# A nanobody against an actinomycete DUF2442 domain-containing protein

The surface this nanobody covers on its target, a DUF2442 domain-containing protein from Actinomycetes, combines a strand bearing aromatic side chains, an acidic helix and two loops.

Target sequence: MNRRDARFTAGPYDGKFLVAEEDASGSIAALVCDGRPGALETIADFWFADLRELEIGVTEDGWNVEWLPSGSLGTPR

Starting nanobody: QVQLQESGGGLVQAGGSLRLSCKASGISFSSYITTWYRQAPGKERELVALITRRGRTNTVDSVKGRFTISRDNVQNTVYLEMNNLKPEDTAVYYCNAWNPSYDRDYWGQGTQVTVSS

Numbering runs sequentially along each chain, not by an antibody scheme. All structures and binding outcomes here are computed, not measured.

Initially, the binder's CDR2 lies against the target's strand (A44 to F48) and the end of its helix (E60, D61). Binder I33 in CDR1 and W98 in CDR3 meet the target loop around P12. Each variant is built on and compared with the best design so far, the current lead.

## N58->A

Binder N58 rests against target A44 and F46 and hydrogen-bonds to the D45 backbone. With alanine there, the variant falls far behind in the prediction and has no reliable docked arrangement. A methyl group may be too little to hold this part of CDR2 against the strand.

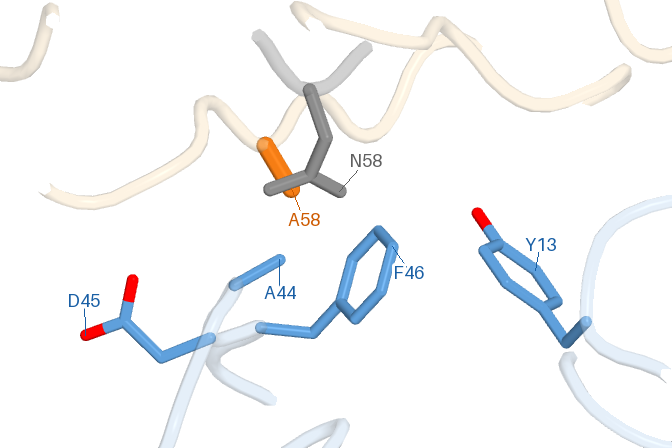
N58->A near target A44, D45 and F46, with the old side chain gray, the new one orange and target residues blue. Each close-up shows one of several predicted models, with close polar atoms joined by dashes; the text counts only contacts that most of the models share.

## N58->K

The same asparagine, beside target A44, D45 and F46, becomes lysine. This is predicted to diminish binding sharply, and the complex is left uncertain. Although target D45 offers an opposite charge, a long, flexible side chain may fit poorly here.

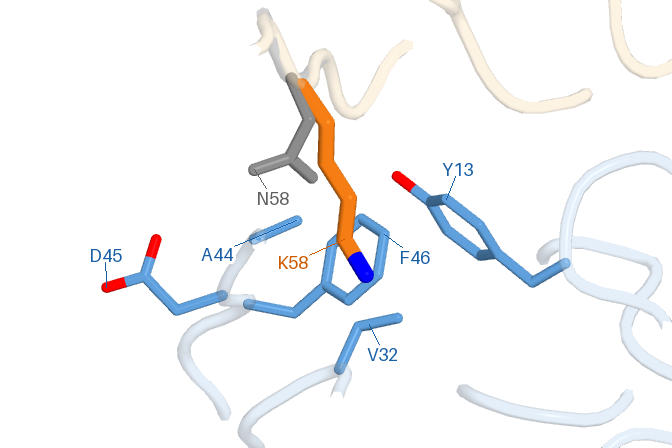
N58->K, overlaid on the earlier pose, near target D45 and F46.

## N58->P

Proline now replaces the asparagine, whose side chain can hydrogen-bond to target D45. The variant outperforms in silico and becomes the current lead. P58 keeps only the F46 contact, while binder R53 and R54 gain backbone hydrogen bonds to target D61 and a few other contacts lapse. Proline's ring may both suit the aromatic face and stiffen CDR2 in a useful shape, which alanine and lysine cannot do.

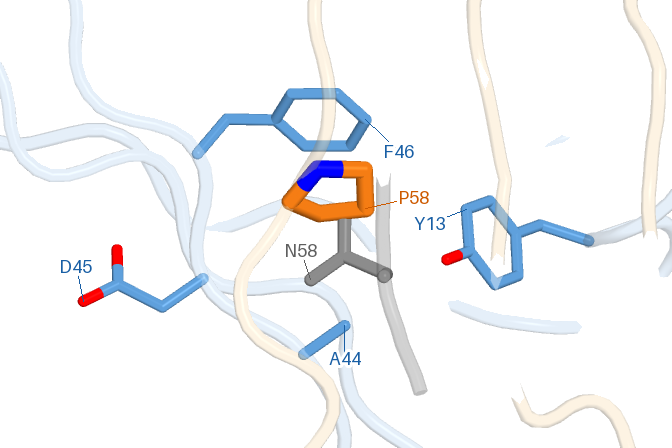
N58->P beside target A44, D45 and F46.

## S28->I, T52->D, P58->D and R104->E

Binder T52 touches target F46 and hydrogen-bonds to D61, and P58 lies on F46. S28 and R104 have no steady partners. The calculation strongly disfavors the set and finds no dependable pose. New carboxylates near target D61 and D45 could be repelled, though no replacement is isolated.

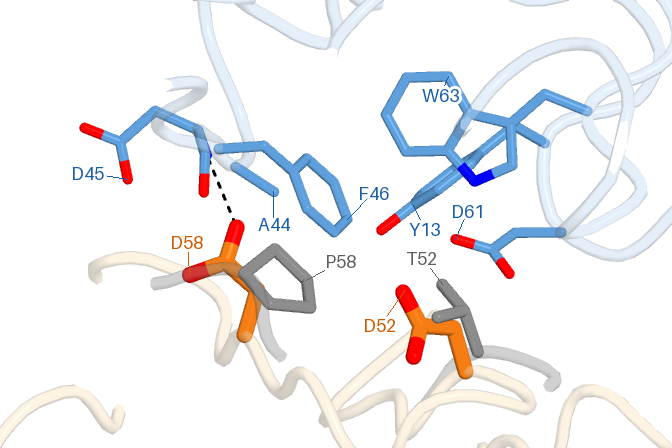
T52->D and P58->D near target D45, F46 and D61.

## R53->E, R56->V, P58->R and D103->V

Binder R53 hydrogen-bonds to the backbone of target E60 and D61. R56 lies across F46 and F48, bonds to the W47 backbone and pairs with E53. P58 meets F46, and D103 grazes A10 and G11. This variant underperforms badly in silico, with no clear placement. Plausibly, valine cannot span the aromatic pair and glutamate is unwelcome beside an acidic helix.

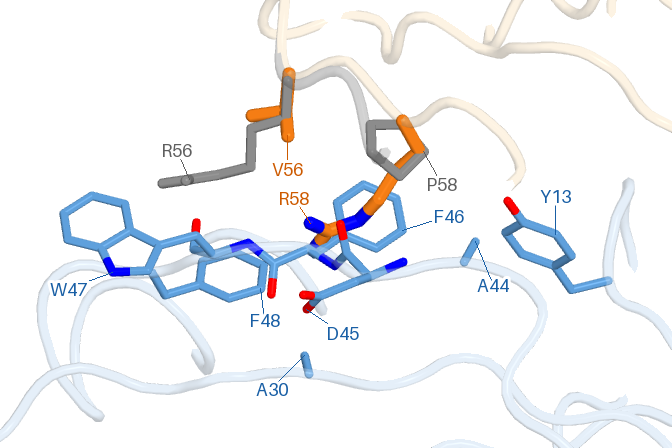
R56->V and P58->R, overlaid on the earlier pose, near target D45, F46 and F48.

## L50->M, T52->R, R53->K and T59->K

Binder L50 contacts target P12 and Y13, T52 and R53 engage D61, and binder T59 pairs backbone to backbone with D45. The replacements are predicted to diminish binding greatly, leaving the docking unresolved. Extra positive charge is evidently not enough, perhaps because arginine crowds position 52.

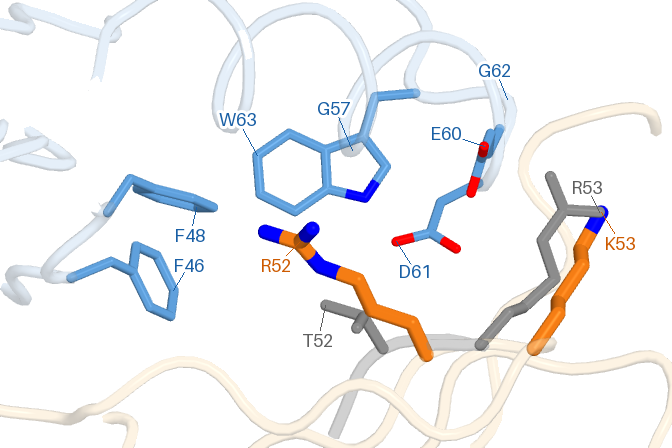
T52->R and R53->K near target F46, E60, D61 and W63.

## T52->Q

Only binder T52 changes, the residue that touches target F46 and hydrogen-bonds to D61. Glutamine comes out far behind in the prediction, without a trustworthy pose. It can also donate hydrogen bonds, so the site probably needs threonine's short reach and compact shape.

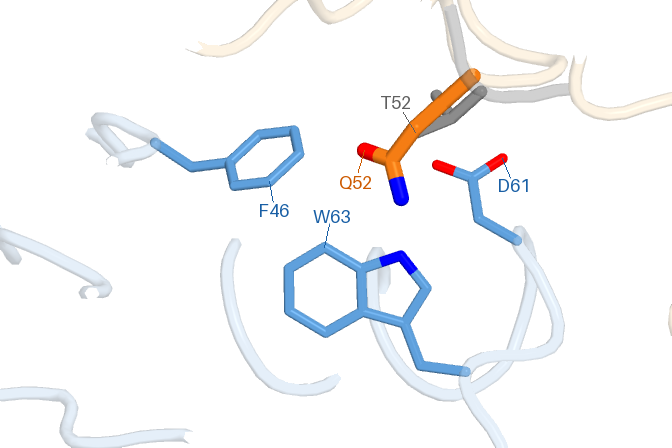
T52->Q among target F46, D61 and W63.

## R54->G

Binder R54 leans on target E60 and D61, forms a salt bridge with E60 and bonds to D61 through its backbone. The calculation disfavors glycine. The backbone bond survives, but the side-chain contacts vanish, as does one hydrogen bond from binder R53. Those losses probably account for the cost in this setting.

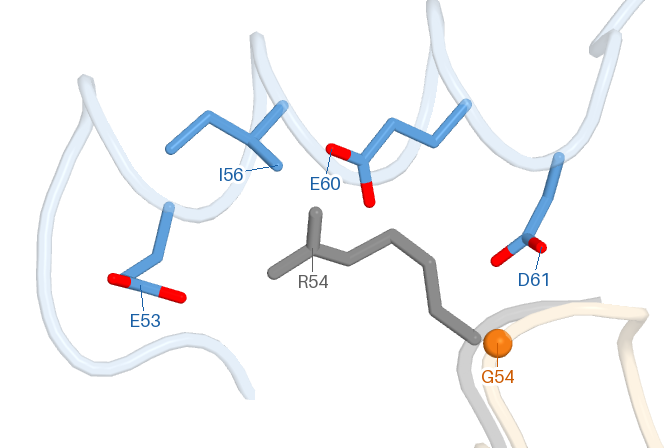
R54->G near target E60 and D61.

## R53->P

Binder R53 sits against target D61 and hydrogen-bonds with the E60 and D61 backbone. Proline leaves predicted binding about unchanged, so the current lead stays. P53 still touches D61 without those bonds, and binder I33 gains contact with target P12. The bonds appear dispensable, or are offset by a stiffer loop.

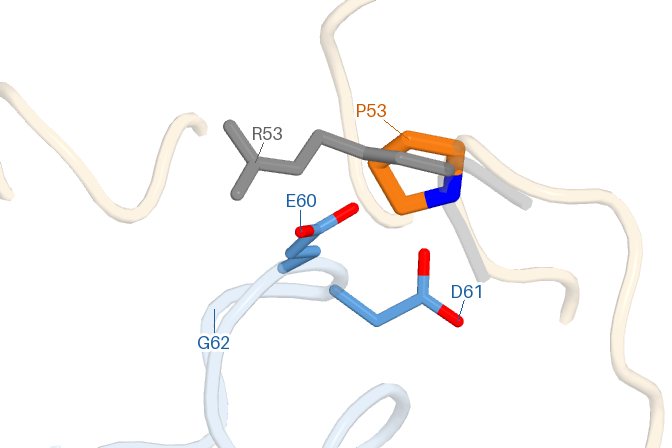
R53->P beside target E60, D61 and G62.

## R53->P, S101->R, D103->L and R104->Q

The replacement of binder R53, at target E60 and D61, returns with three in CDR3, where D103 brushes target A10 and G11 and S101 and R104 lack steady contacts. This combination is predicted to boost binding and becomes the current lead.

P53 rests on target D61, L103 only skims A10 and N64, R101 and Q104 stay unengaged, and binder T52 loses F46. Since proline alone is neutral, the CDR3 replacements seem to contribute, but the contacts do not show how.

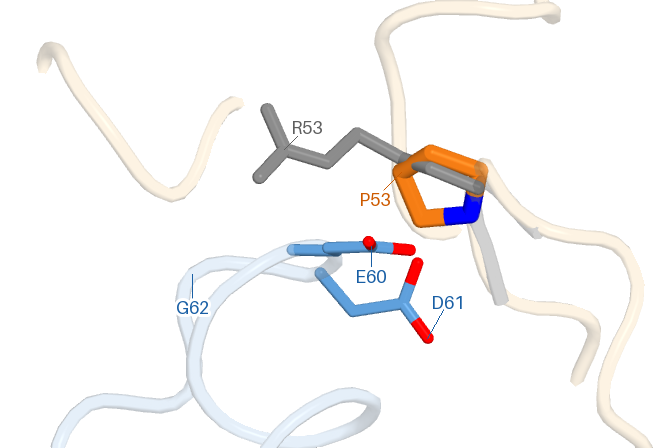
R53->P near target E60, D61 and G62.

## P53->R, P58->S, P100->H and L103->N

Binder P53, P58 and P100 touch target D61, F46 and G62 respectively, while L103 grazes A10 and N64. The variant comes out behind in the prediction. The residues replacing the prolines keep those partners, and R53 adds a backbone bond to D61. However, binder R54 and T59 lose their backbone bonds to target D61 and D45. Removing three prolines may loosen the loops.

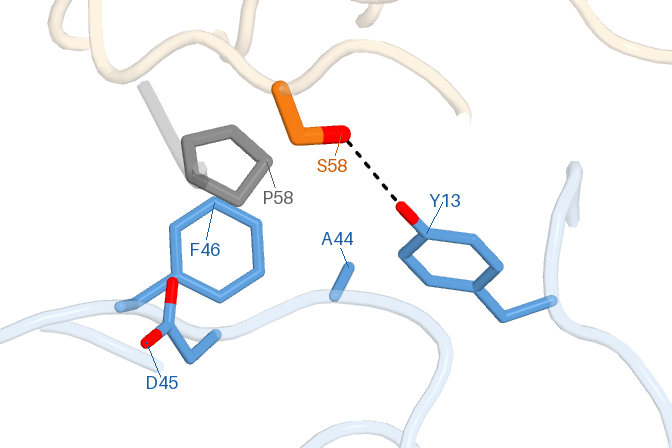
P58->S near target A44, D45 and F46.

## L50->Q, P53->L, P58->R and W98->Y

Binder L50 covers target P12 and Y13, W98 covers A10 through P12, and P53 and P58 meet D61 and F46. The set is heavily disfavored by the calculation, and no convincing complex emerges. A polar glutamine and a smaller aromatic ring may weaken the nonpolar cover over P12, but the proline losses could matter as much.

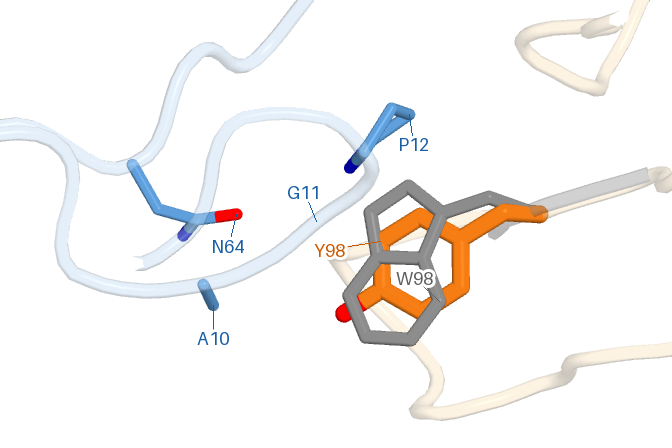
W98->Y, overlaid on the earlier pose, near target A10, G11 and P12.

## T35->M, R56->Y, T57->Y and P100->S

Binder T35 and T57 lightly touch target P12 and F46, R56 spans F46 and F48 while pairing with E53, and P100 meets G62. The variant ties with the current lead in silico and is not kept. M35 settles against P12, Y57 stays marginal and S100 retains G62. Y56 covers both phenylalanines and hydrogen-bonds to E53, suggesting that reach and a polar tip can stand in for charge.

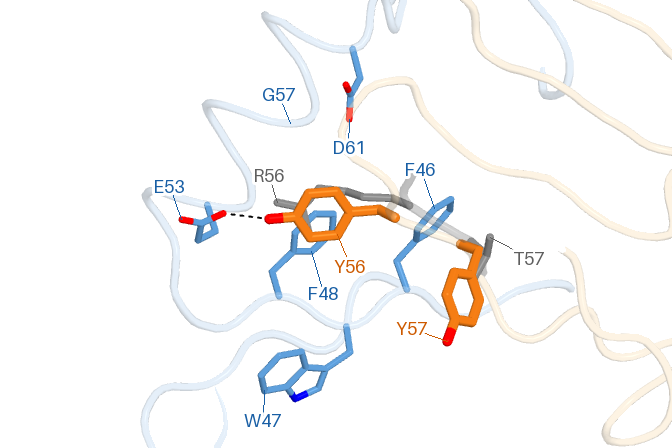
R56->Y and T57->Y near target F46, F48 and E53.

## S31->R, P53->R, P58->T and P100->L

Binder S31 has no steady partner, and the three prolines contact target D61, F46 and G62. The variant trails by a wide margin in the prediction, its placement uncertain. Lost loop rigidity is again a candidate cause, though the replacements cannot be separated.

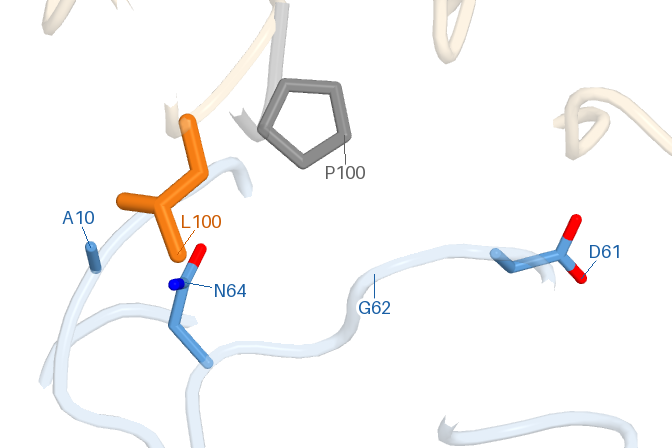
P100->L, overlaid on the earlier pose, near target A10, G62 and N64.

## S31->D

Binder S31, which makes no lasting target contact, becomes aspartate. The calculation shows no real preference, and the current lead stands. D31 also stays clear of the target, which probably explains why its charge is tolerated.

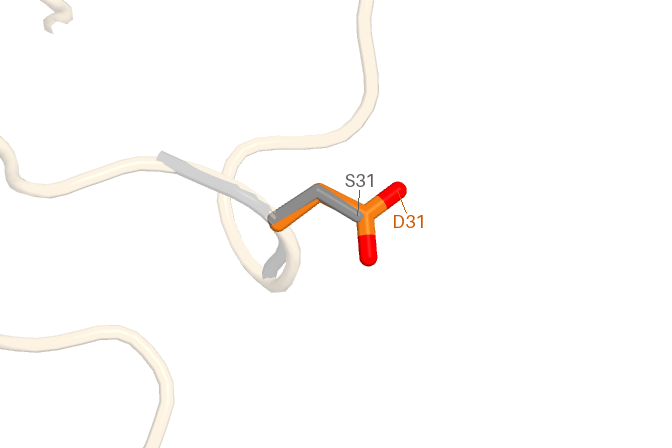
S31->D, with no target residue close enough to draw.

## R54->G, P58->A, P100->H and L103->N

Binder R54 engages target E60 and D61, P58 and P100 touch F46 and G62, and L103 skims A10 and N64. Together the replacements underperform severely in silico and yield no credible pose. Adding a glycine while removing two prolines may leave the loops too mobile.

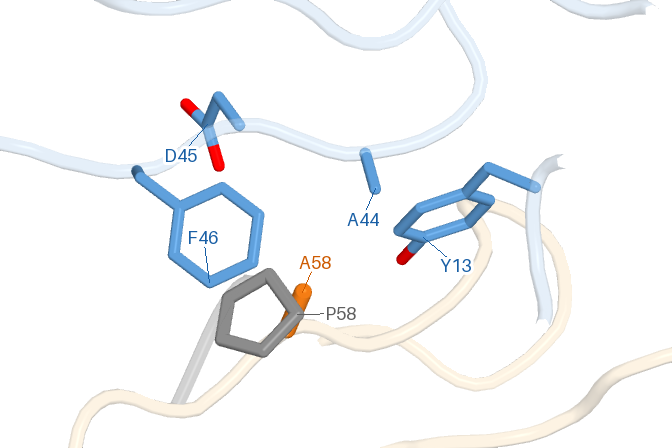
P58->A beside target A44, D45 and F46.

## S28->I, R54->G, N99->D and Y102->L

Of these binder residues only R54 steadily touches the target, through its E60 salt bridge and its packing and backbone bond at D61. The variant is favored by the calculation and becomes the current lead.

G54 keeps just the backbone bond, and I28, D99 and L102 make no steady contacts, so the interface does not explain the gain. Glycine alone was disfavored earlier. The other replacements, or the now neighboring P53, may change the loops' preferred shapes enough to compensate.

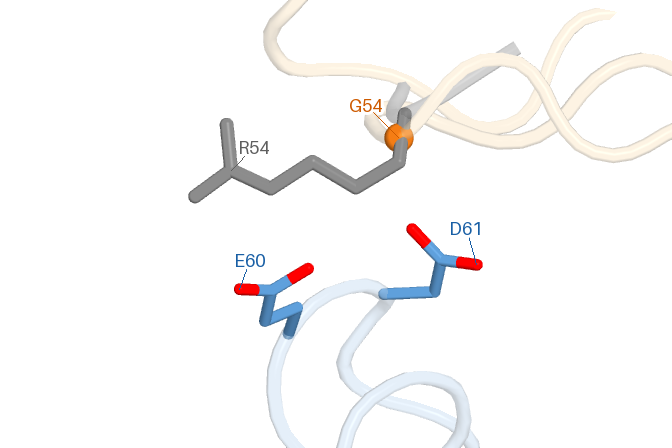
R54->G beside target E60 and D61.

## I33->V, T52->H, R56->P and T59->W

Binder I33 contacts target P12 and W63, T52 engages D61 and W63, R56 reaches F46, F48 and E53, and binder T59 pairs with the D45 backbone. The set is predicted to diminish binding drastically, with no settled docking. Histidine may crowd position 52 and proline cannot match arginine's reach, but neither is tested alone.

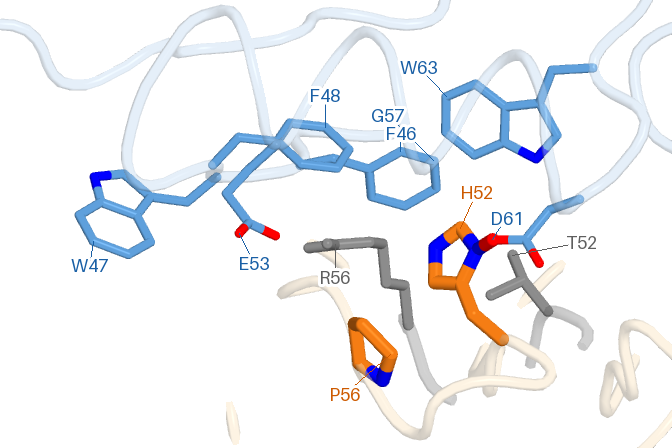
T52->H and R56->P near target F46, F48, E53 and D61.

## What this target wants from a binder

The best design carries S28->I, R53->P, R54->G, N58->P, N99->D, S101->R, Y102->L, D103->L and R104->Q. It comes out far ahead of the start in the prediction, with a confidently modelled interface.

Final nanobody: QVQLQESGGGLVQAGGSLRLSCKASGIIFSSYITTWYRQAPGKERELVALITPGGRTPTVDSVKGRFTISRDNVQNTVYLEMNNLKPEDTAVYYCNAWDPRLLQDYWGQGTQVTVSS

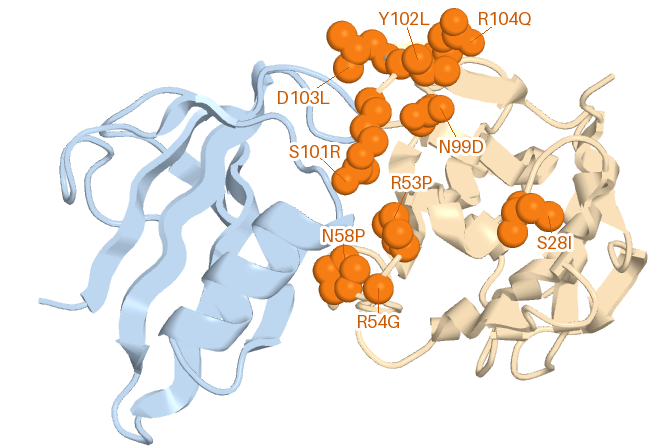
The final complex, with the target pale blue, the binder pale orange and side chains that differ from the start as orange spheres.

The predictions favor an interface centered on CDR2. Binder position 52 suits a compact threonine that hydrogen-bonds to target D61, and position 58 suits proline against F46. Position 56 appears to need a long or aromatic side chain with a polar tip, covering F46 and F48 and reaching E53. Position 53 accepts arginine or proline, while glycine at 54 is favored only in combination.

Backbone hydrogen bonds link binder 54, 59 and 61 to target D61, D45 and I43 respectively. Nonpolar binder I33, L47, L50 and W98 cover the target's P12, Y13 and W63 patch, and P100 meets G62, although none is tested singly.

The calculations argue against enlarging T52, replacing P58 or removing several prolines at once. More tentatively, they discourage shortening residue 56 or putting acidic groups in CDR2, and positive charge alone does not appear to be enough for this acidic surface.